Scientist: The target is an aryl-sulfate sulfotransferase from Ferrovibrio, possibly just one domain: MPTTVKKRSVVVGGHRTSISLEQAFWEALQLMAATEDKTINQMVSDIDAARSGNLSSAIRVWILDRAKEGLLQSTGTAARADLPAGKQEQ

The starting nanobody, numbered sequentially rather than by an antibody scheme, is: QVQLVESGGGSVQAGGSLRLSCAASGVTVSETAMGWFRQAPGKQREFVAAILVVGDSTYYADSVKGRFTITRDNAKNTMYLQMDSLKPEDTAVYYCNAGGGDYDTDSKGYWGQGTQVTVSS

Modelled complex:
């Protein structure tokens, strides 16, 4: 469970750029992309289009917002809402 | 070359159980975020369960919590989905998914061909 930030290359608006994310956030991003039937580049581009700051920070906040929605909607839209909320009792 | 092969699907009565397997090659299941998704006819593919590398974290869709369990066997490089208390609404093709590599950001990751699960009333 490293908290170490890892730099990764993505494509946004046709331009290669770098994002820096911890492994846990990267995995959450991958899972959310699979859930929405998108590539990582597509997910990051959508987040970039709505951001008001640093892209890596925007991605983390976006993931956190989705986790909070799952907690607030514990009986509702289950799949996406539960992914970033942490462990669940099996 | 990455290959994911699902098995264990079939037909079962409501209340029954099935175990799905996802045998992986070209990717190591203990080092890759992995998941199960399903698609019923005429519906969008939906998330079912995931197991992540960091923290052995598991996640489940609300519709399957308490009934389904995701695990992995690192020695066999295989991920499993134990499905108990099955309901007709669980009827779907179930797909195994693995996240792409750090450099493969323009793909939708790796997907198996799917295995059919049919739950009869």
């Amino acid at each position: 469970m490293p908290t170490t930030v890892k730099k990764r290359s993505v494509v946004v608006g046709g331009h290669r750029t770098s994002i820096s994310l911890e492994q846990a956030f990267w995995e959450a991003l991958q899972l959310m992309a699979a859930t929405e039937d998108k590539t990582i580049n597509q997910m990051v581009s959508d987040i970039d289009a709505a951001r008001s700051g640093n892209l890596s920070s925007a991605i983390r906040v976006w993931i956190l917002d989705r986790a909070k929605e799952g907690l607030l909607q514990s009986t509702g839209t289950a799949a996406r809402a539960d992914l970033p909320a942490g462990k669940q009792e099996q | 070359q990455v290959q994911l092969v699902e098995s264990g699907g079939g037909s079962v009565q409501a209340g029954g159980s099935l175990r799905l397997s996802c045998a992986a090659s070209g990717v190591t299941v203990s080092e890759t975020a992995m998941g199960w998704f399903r698609q019923a006819p005429g519906k969008q593919r939906e998330f079912v369960a995931a197991i992540l590398v960091v923290g052995d974290s598991t996640y489940y869709a609300d519709s399957v919590k308490g009934r389904f369990t995701i695990t992995r066997d690192n020695a066999k490089n295989t991920m499993y989905l134990q499905m108990d208390s099955l309901k007709p609404e669980d009827t779907a093709v179930y797909y195994c998914n693995a996240g792409g590599g750090d450099y493969d950001t323009d793909s939708k990751g790796y997907w198996g061909q799917g295995t059919q699960v049919t739950v009869s009333s």

Colleague: All structures and binding effects here are predicted from modelled interfaces, not measured.

Scientist: The first round is G55E, at a glycine in the binder's CDR2 with no steady target contact. In the model, does it tighten or loosen the complex?

Colleague: Neither; predicted binding is about the same. The glutamate only grazes target Pro2, apparently too little to matter. The starting design remains the baseline.

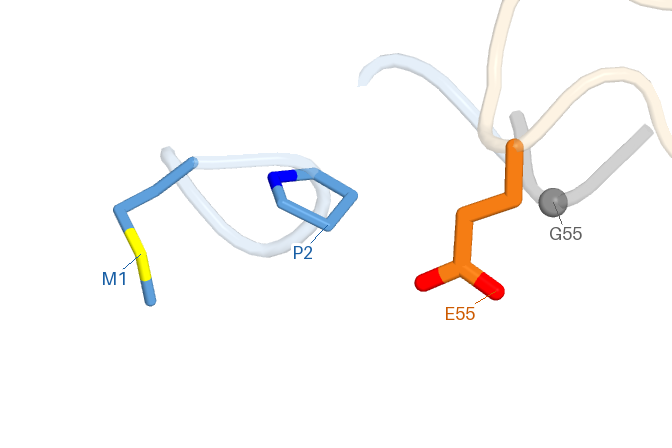
G55E near target Met1 and Pro2, with the old side chain gray, the new one orange and target residues blue. In every panel, a dashed line is a polar contact in that particular model; only those that persist from model to model count as bonds in the text.

Scientist: Binder Thr105, in CDR3, packs against target Val10 and Ile40 and hydrogen-bonds with Ile40 and Asn41. With T105S, would the complex be more or less stable?

Colleague: Less stable, by prediction. Serine keeps most contacts, but the pose shifts and one backbone hydrogen bond to target Asn41 goes, although binder Lys108 gains target Thr39. Threonine's methyl probably helps seat the loop against the hydrophobic pair.

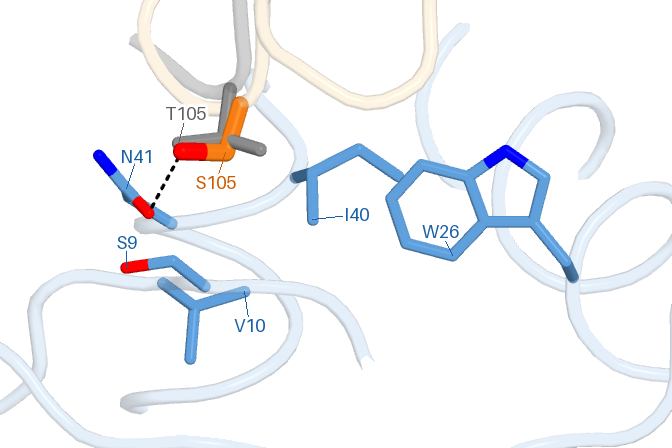
T105S with target Val10, Ile40 and Asn41.

Scientist: Binder Ser57, in CDR2, has no lasting contact with the target. Is S57A a gain or a loss for binding?

Colleague: Seemingly neither; a predicted wash. The pose moves, but alanine finds no partner either, so the hydroxyl looks dispensable.

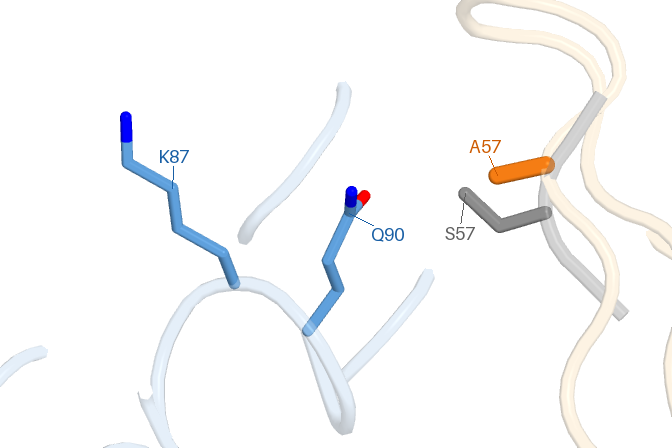
S57A with target Lys87 and Gln90.

Scientist: Binder Leu52, also in CDR2, rests against Glu27 on a target helix. Does L52Q tighten or loosen the modelled complex?

Colleague: It loosens it. Glutamine still meets Glu27, but the binder shifts and its Asp102 stops packing against target Arg8. A polar amide may suit this spot less than a hydrocarbon does.

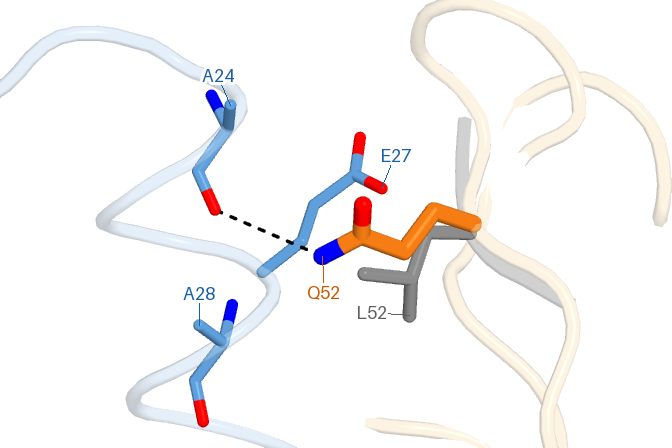
L52Q with target Ala24, Glu27 and Ala28, the old binder laid onto the new pose.

Scientist: If L52K replaced that leucine beside target Glu27, would the complex be more or less stable?

Colleague: Much less stable in the prediction, with no reliable pose to inspect. A neighbouring glutamate doesn't guarantee a useful salt bridge; burying lysine's charge may cost too much.

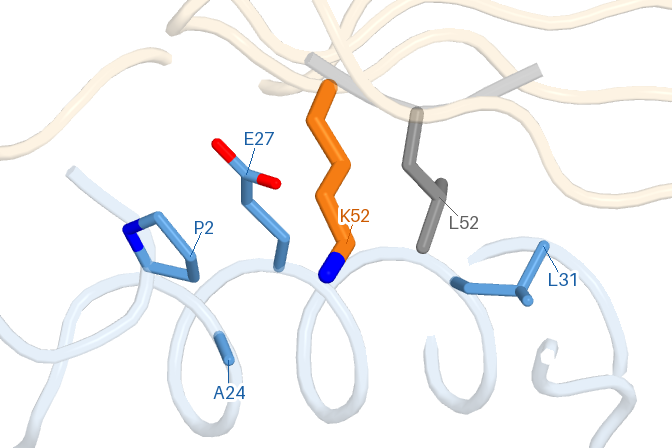
L52K with target Ala24, Glu27 and Leu31.

Scientist: Binder Gly100, in CDR3, hydrogen-bonds through its backbone to target Gln30. Is G100Y a gain or a loss?

Colleague: A predicted loss. That bond survives, and binder Asp106 adds one to target Asn41, so the contacts don't explain it. Perhaps the broad, rigid ring fits awkwardly.

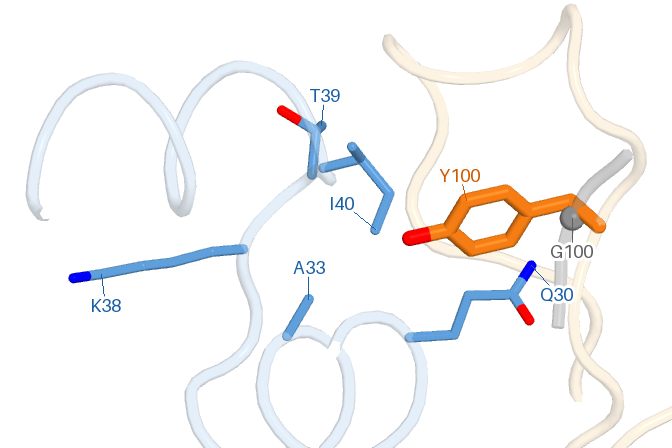
G100Y with target Gln30, Ala33 and Ile40.

Scientist: Binder Asn97, at the base of CDR3, just brushes target Ala34. What does N97D do to the modelled complex?

Colleague: It loosens it greatly, and no convincing pose emerges. Aspartate is nearly the same shape, so the likely problem is a charge with only alanine's methyl to face.

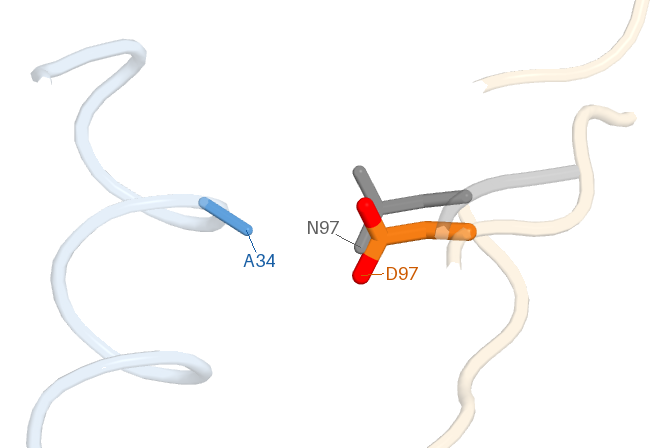
N97D with target Ala34.

Scientist: Binder Asp106, in CDR3, lightly touches target Thr39 and Asn41. Would D106N make the complex more or less stable?

Colleague: About equally stable, as computed. Despite a shift in pose, asparagine makes the same faint contacts, suggesting that the charge contributes little.

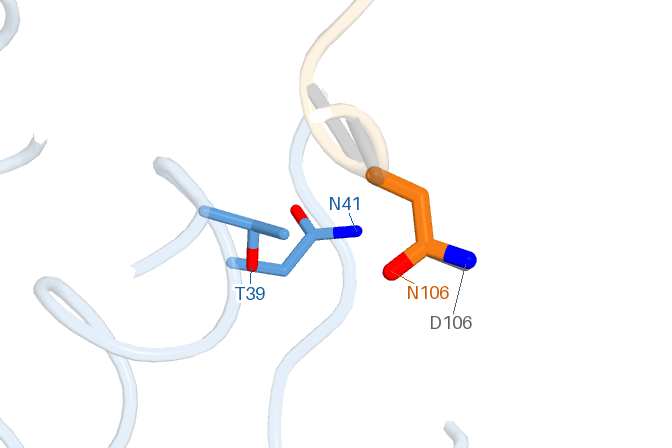
D106N with target Thr39 and Asn41.

Scientist: The baseline still has Leu52 against target Glu27. Is L52R a gain or a loss?

Colleague: A large predicted loss. Arginine packs against Glu27 without forming a salt bridge. The pose changes, and binder Val54 loses both its contact with target Ala24 and its backbone hydrogen bond to Glu27. As with lysine, a long, charged side chain seems to disrupt the fit.

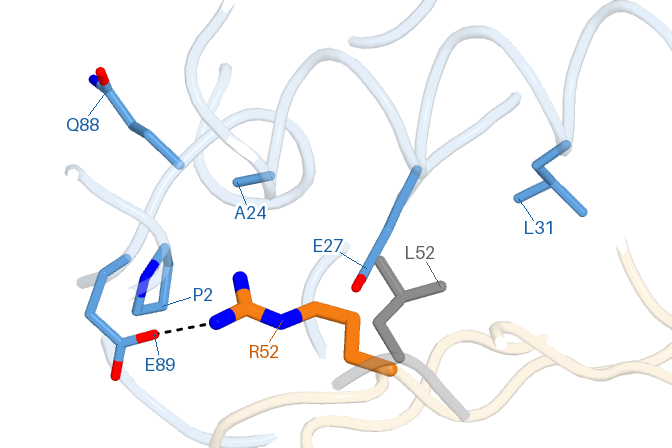
L52R with target Ala24, Glu27 and Leu31.

Scientist: And L52F, at that same leucine on target Glu27? Does the model tighten or loosen?

Colleague: It tightens, so L52F enters the baseline. Phenylalanine keeps Glu27 and also reaches target Ala28 and Leu31. Its ring probably covers a nonpolar stretch of helix that leucine can't span.

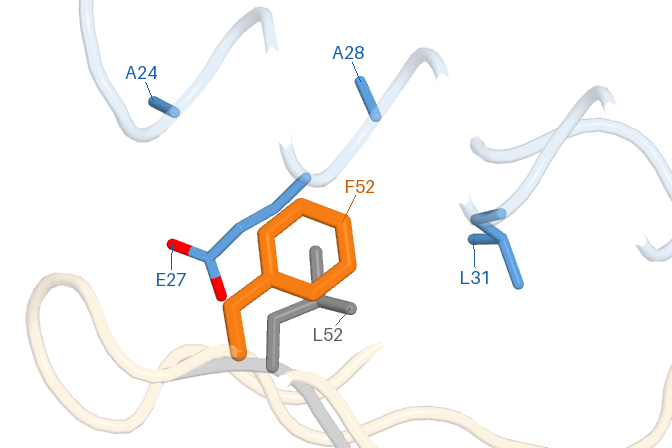
L52F with target Glu27, Ala28 and Leu31.

Scientist: Next door, binder Val53 packs against target Glu27 and hydrogen-bonds to it through the backbone. With V53N, is the complex more or less stable?

Colleague: Less stable than the new baseline, by prediction. The backbone bond holds, but the packing disappears and the pose shifts. Binder Asp106 gains a hydrogen bond to target Asn41, which apparently can't make up for valine's compact, nonpolar fit.

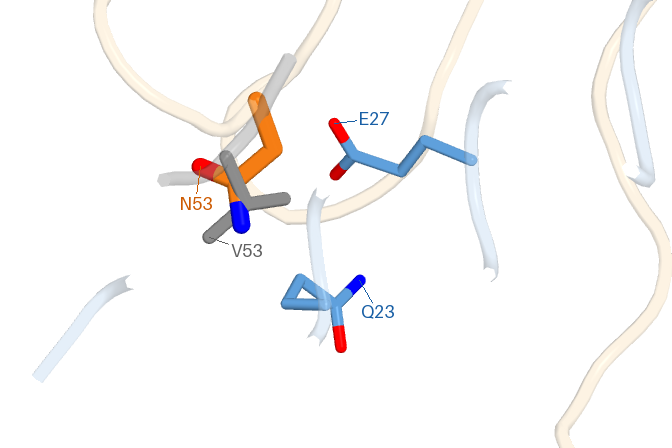
V53N with target Gln23 and Glu27.

Scientist: Binder Phe52 now lies across target Glu27, Ala28 and Leu31. Is F52Y a gain or a loss?

Colleague: A large loss in the model. Tyrosine touches the same residues, so the contacts offer no explanation. The added hydroxyl may be crowded or buried without a partner, which would fit the other polar replacements here.

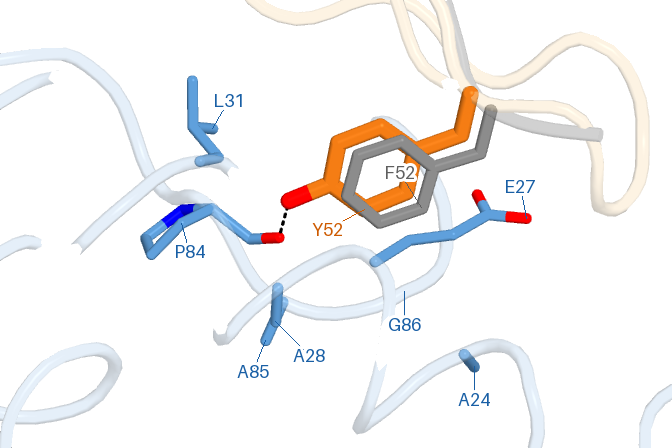
F52Y with target Glu27, Ala28 and Leu31.

Scientist: Binder Ser107, in CDR3, skims target Thr39 and Ile40. Does S107N tighten or loosen the predicted complex?

Colleague: Neither. Asparagine skims the same residues, so this position seems peripheral enough to take either small polar side chain. The baseline keeps serine.

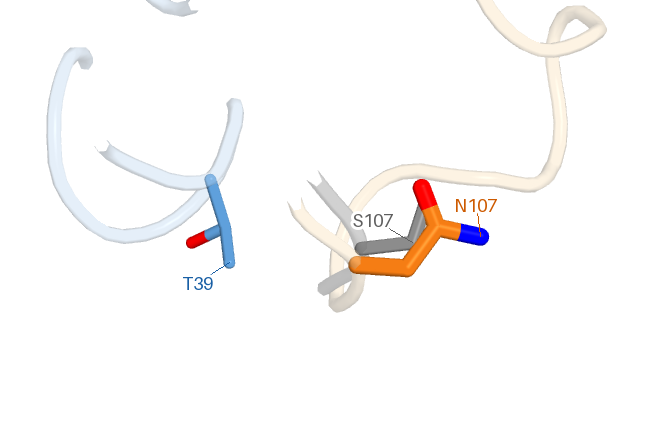
S107N with target Thr39.

Scientist: Back to binder Asn97 and its faint contact with target Ala34. Would N97K leave the complex more or less stable?

Colleague: Far less stable, the model predicts. Lysine packs against Ala34, but the pose shifts and the binder's framework Trp111 loses its own contact with that alanine. Together with aspartate, this suggests that neither charge is welcome.

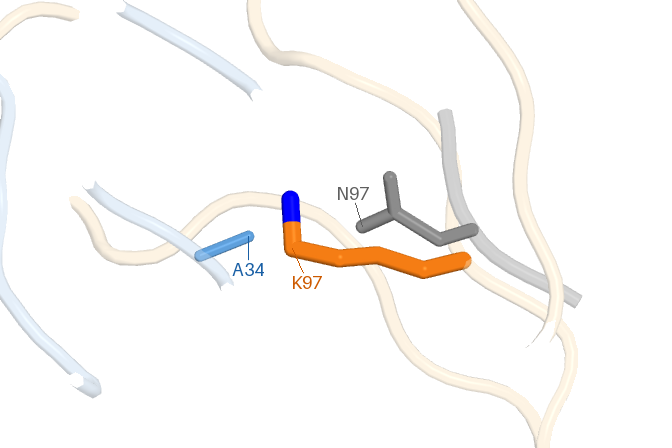
N97K with target Ala34.

Scientist: What about N97Q, for the same asparagine beside target Ala34: gain or loss?

Colleague: Seemingly a wash for predicted binding, so asparagine stays. Glutamine packs against Ala34 to no clear benefit. Since a longer neutral side chain is tolerated, charge looks the likelier problem with aspartate and lysine.

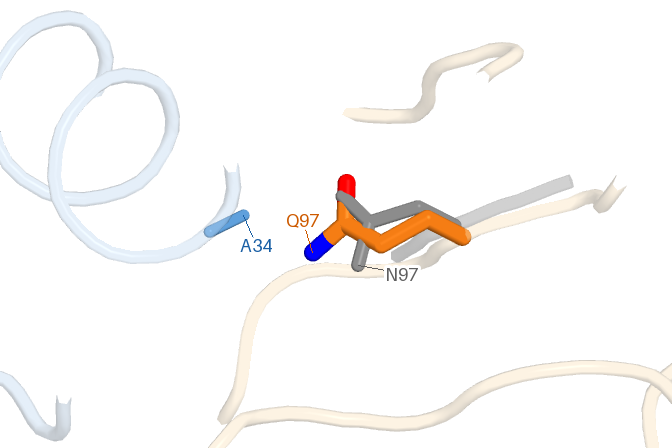
N97Q with target Ala34.

Scientist: Binder Gly100 still has its backbone bond to target Gln30. Does G100M tighten or loosen the modelled complex?

Colleague: It tightens it, and G100M joins L52F in the baseline. Methionine keeps that bond and adds no contact itself, but the binder resettles. Its framework Phe47 gains target Ala34 and Thr35, and its Phe52 gains target Gln30. Meanwhile, binder Ala33, Phe37 and Ala50 lose target Glu27, Thr35 and Leu31, respectively.

The benefit is probably indirect: flexible methionine may support the loop where tyrosine's ring could not, though tyrosine went into an earlier baseline.

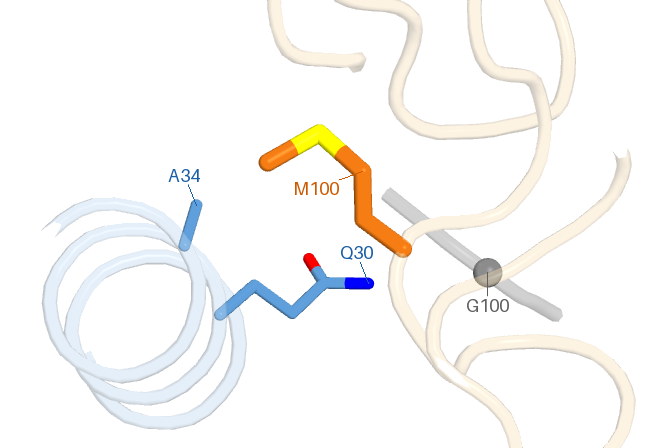
G100M with target Gln30 and Ala34.

Scientist: In this baseline, binder Val53 holds target Glu27 through a backbone hydrogen bond. With V53Y, would the complex be more or less stable?

Colleague: Less stable, as modelled. Tyrosine hydrogen-bonds to target Gln23, but binder positions 53 and 54 both lose their backbone bonds to Glu27. Given asparagine's result too, small, branched valine seems better at positioning this loop.

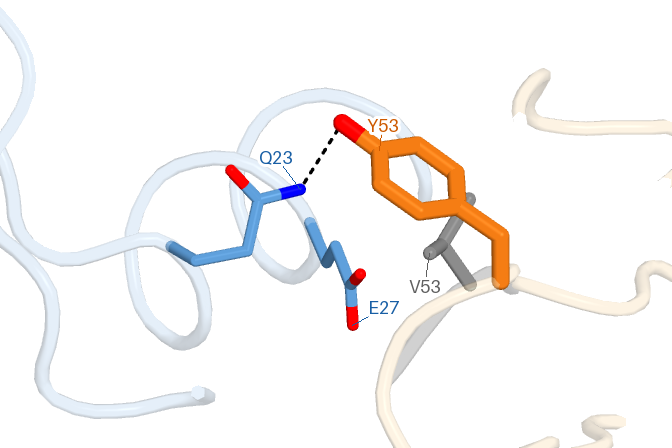
V53Y with target Gln23 and Glu27.

Scientist: Which design comes out best overall?

Colleague: L52F+G100M, with a confidently modelled interface and far better predicted binding than the start. Its sequence is: QVQLVESGGGSVQAGGSLRLSCAASGVTVSETAMGWFRQAPGKQREFVAAIFVVGDSTYYADSVKGRFTITRDNAKNTMYLQMDSLKPEDTAVYYCNAGMGDYDTDSKGYWGQGTQVTVSS

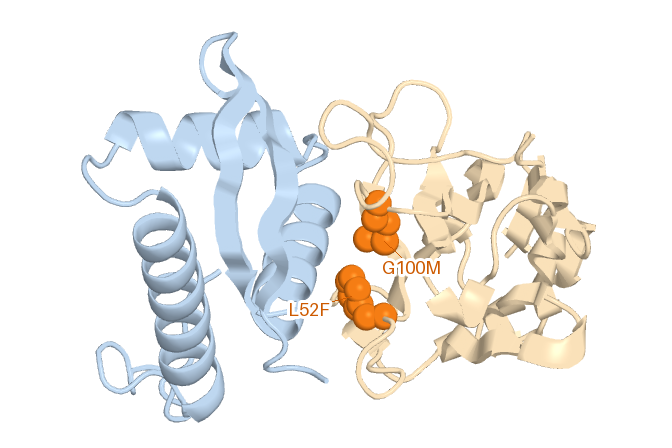
The whole final complex, with the target pale blue, the binder pale orange and the side chains that differ from the start as orange spheres.

Scientist: So what does this target want from a binder?

Colleague: The predictions favor nonpolar cover for the target's helix from Glu27 to Thr35. Binder Phe52 lies on Glu27, Gln30 and Leu31, with framework Phe37, Phe47 and Tyr59 packing nearby. Binder Val53 and Val54 offer backbone hydrogen bonds to target Glu27, and binder Gly99 and Met100 do likewise for target Gln30.

Beyond that patch, binder Thr105 pairs its backbone with target Ile40 and Asn41 while packing on Val10 and Ile40. Binder Asp102 hydrogen-bonds to target Trp26 and Gln30, and binder Arg45 and Lys108 form salt bridges with target Asp37, though these three residues are untested by edits.

On the binder, the predictions favor phenylalanine at 52, valine at 53, a neutral amide at 97, methionine at 100 and threonine at 105. They disfavor polar or positively charged groups at 52, even one added hydroxyl, as well as either charge at 97, asparagine at 53 and tyrosine at 53 or 100. Positions 55, 57, 106 and 107 tolerate their edits but show no predicted gain.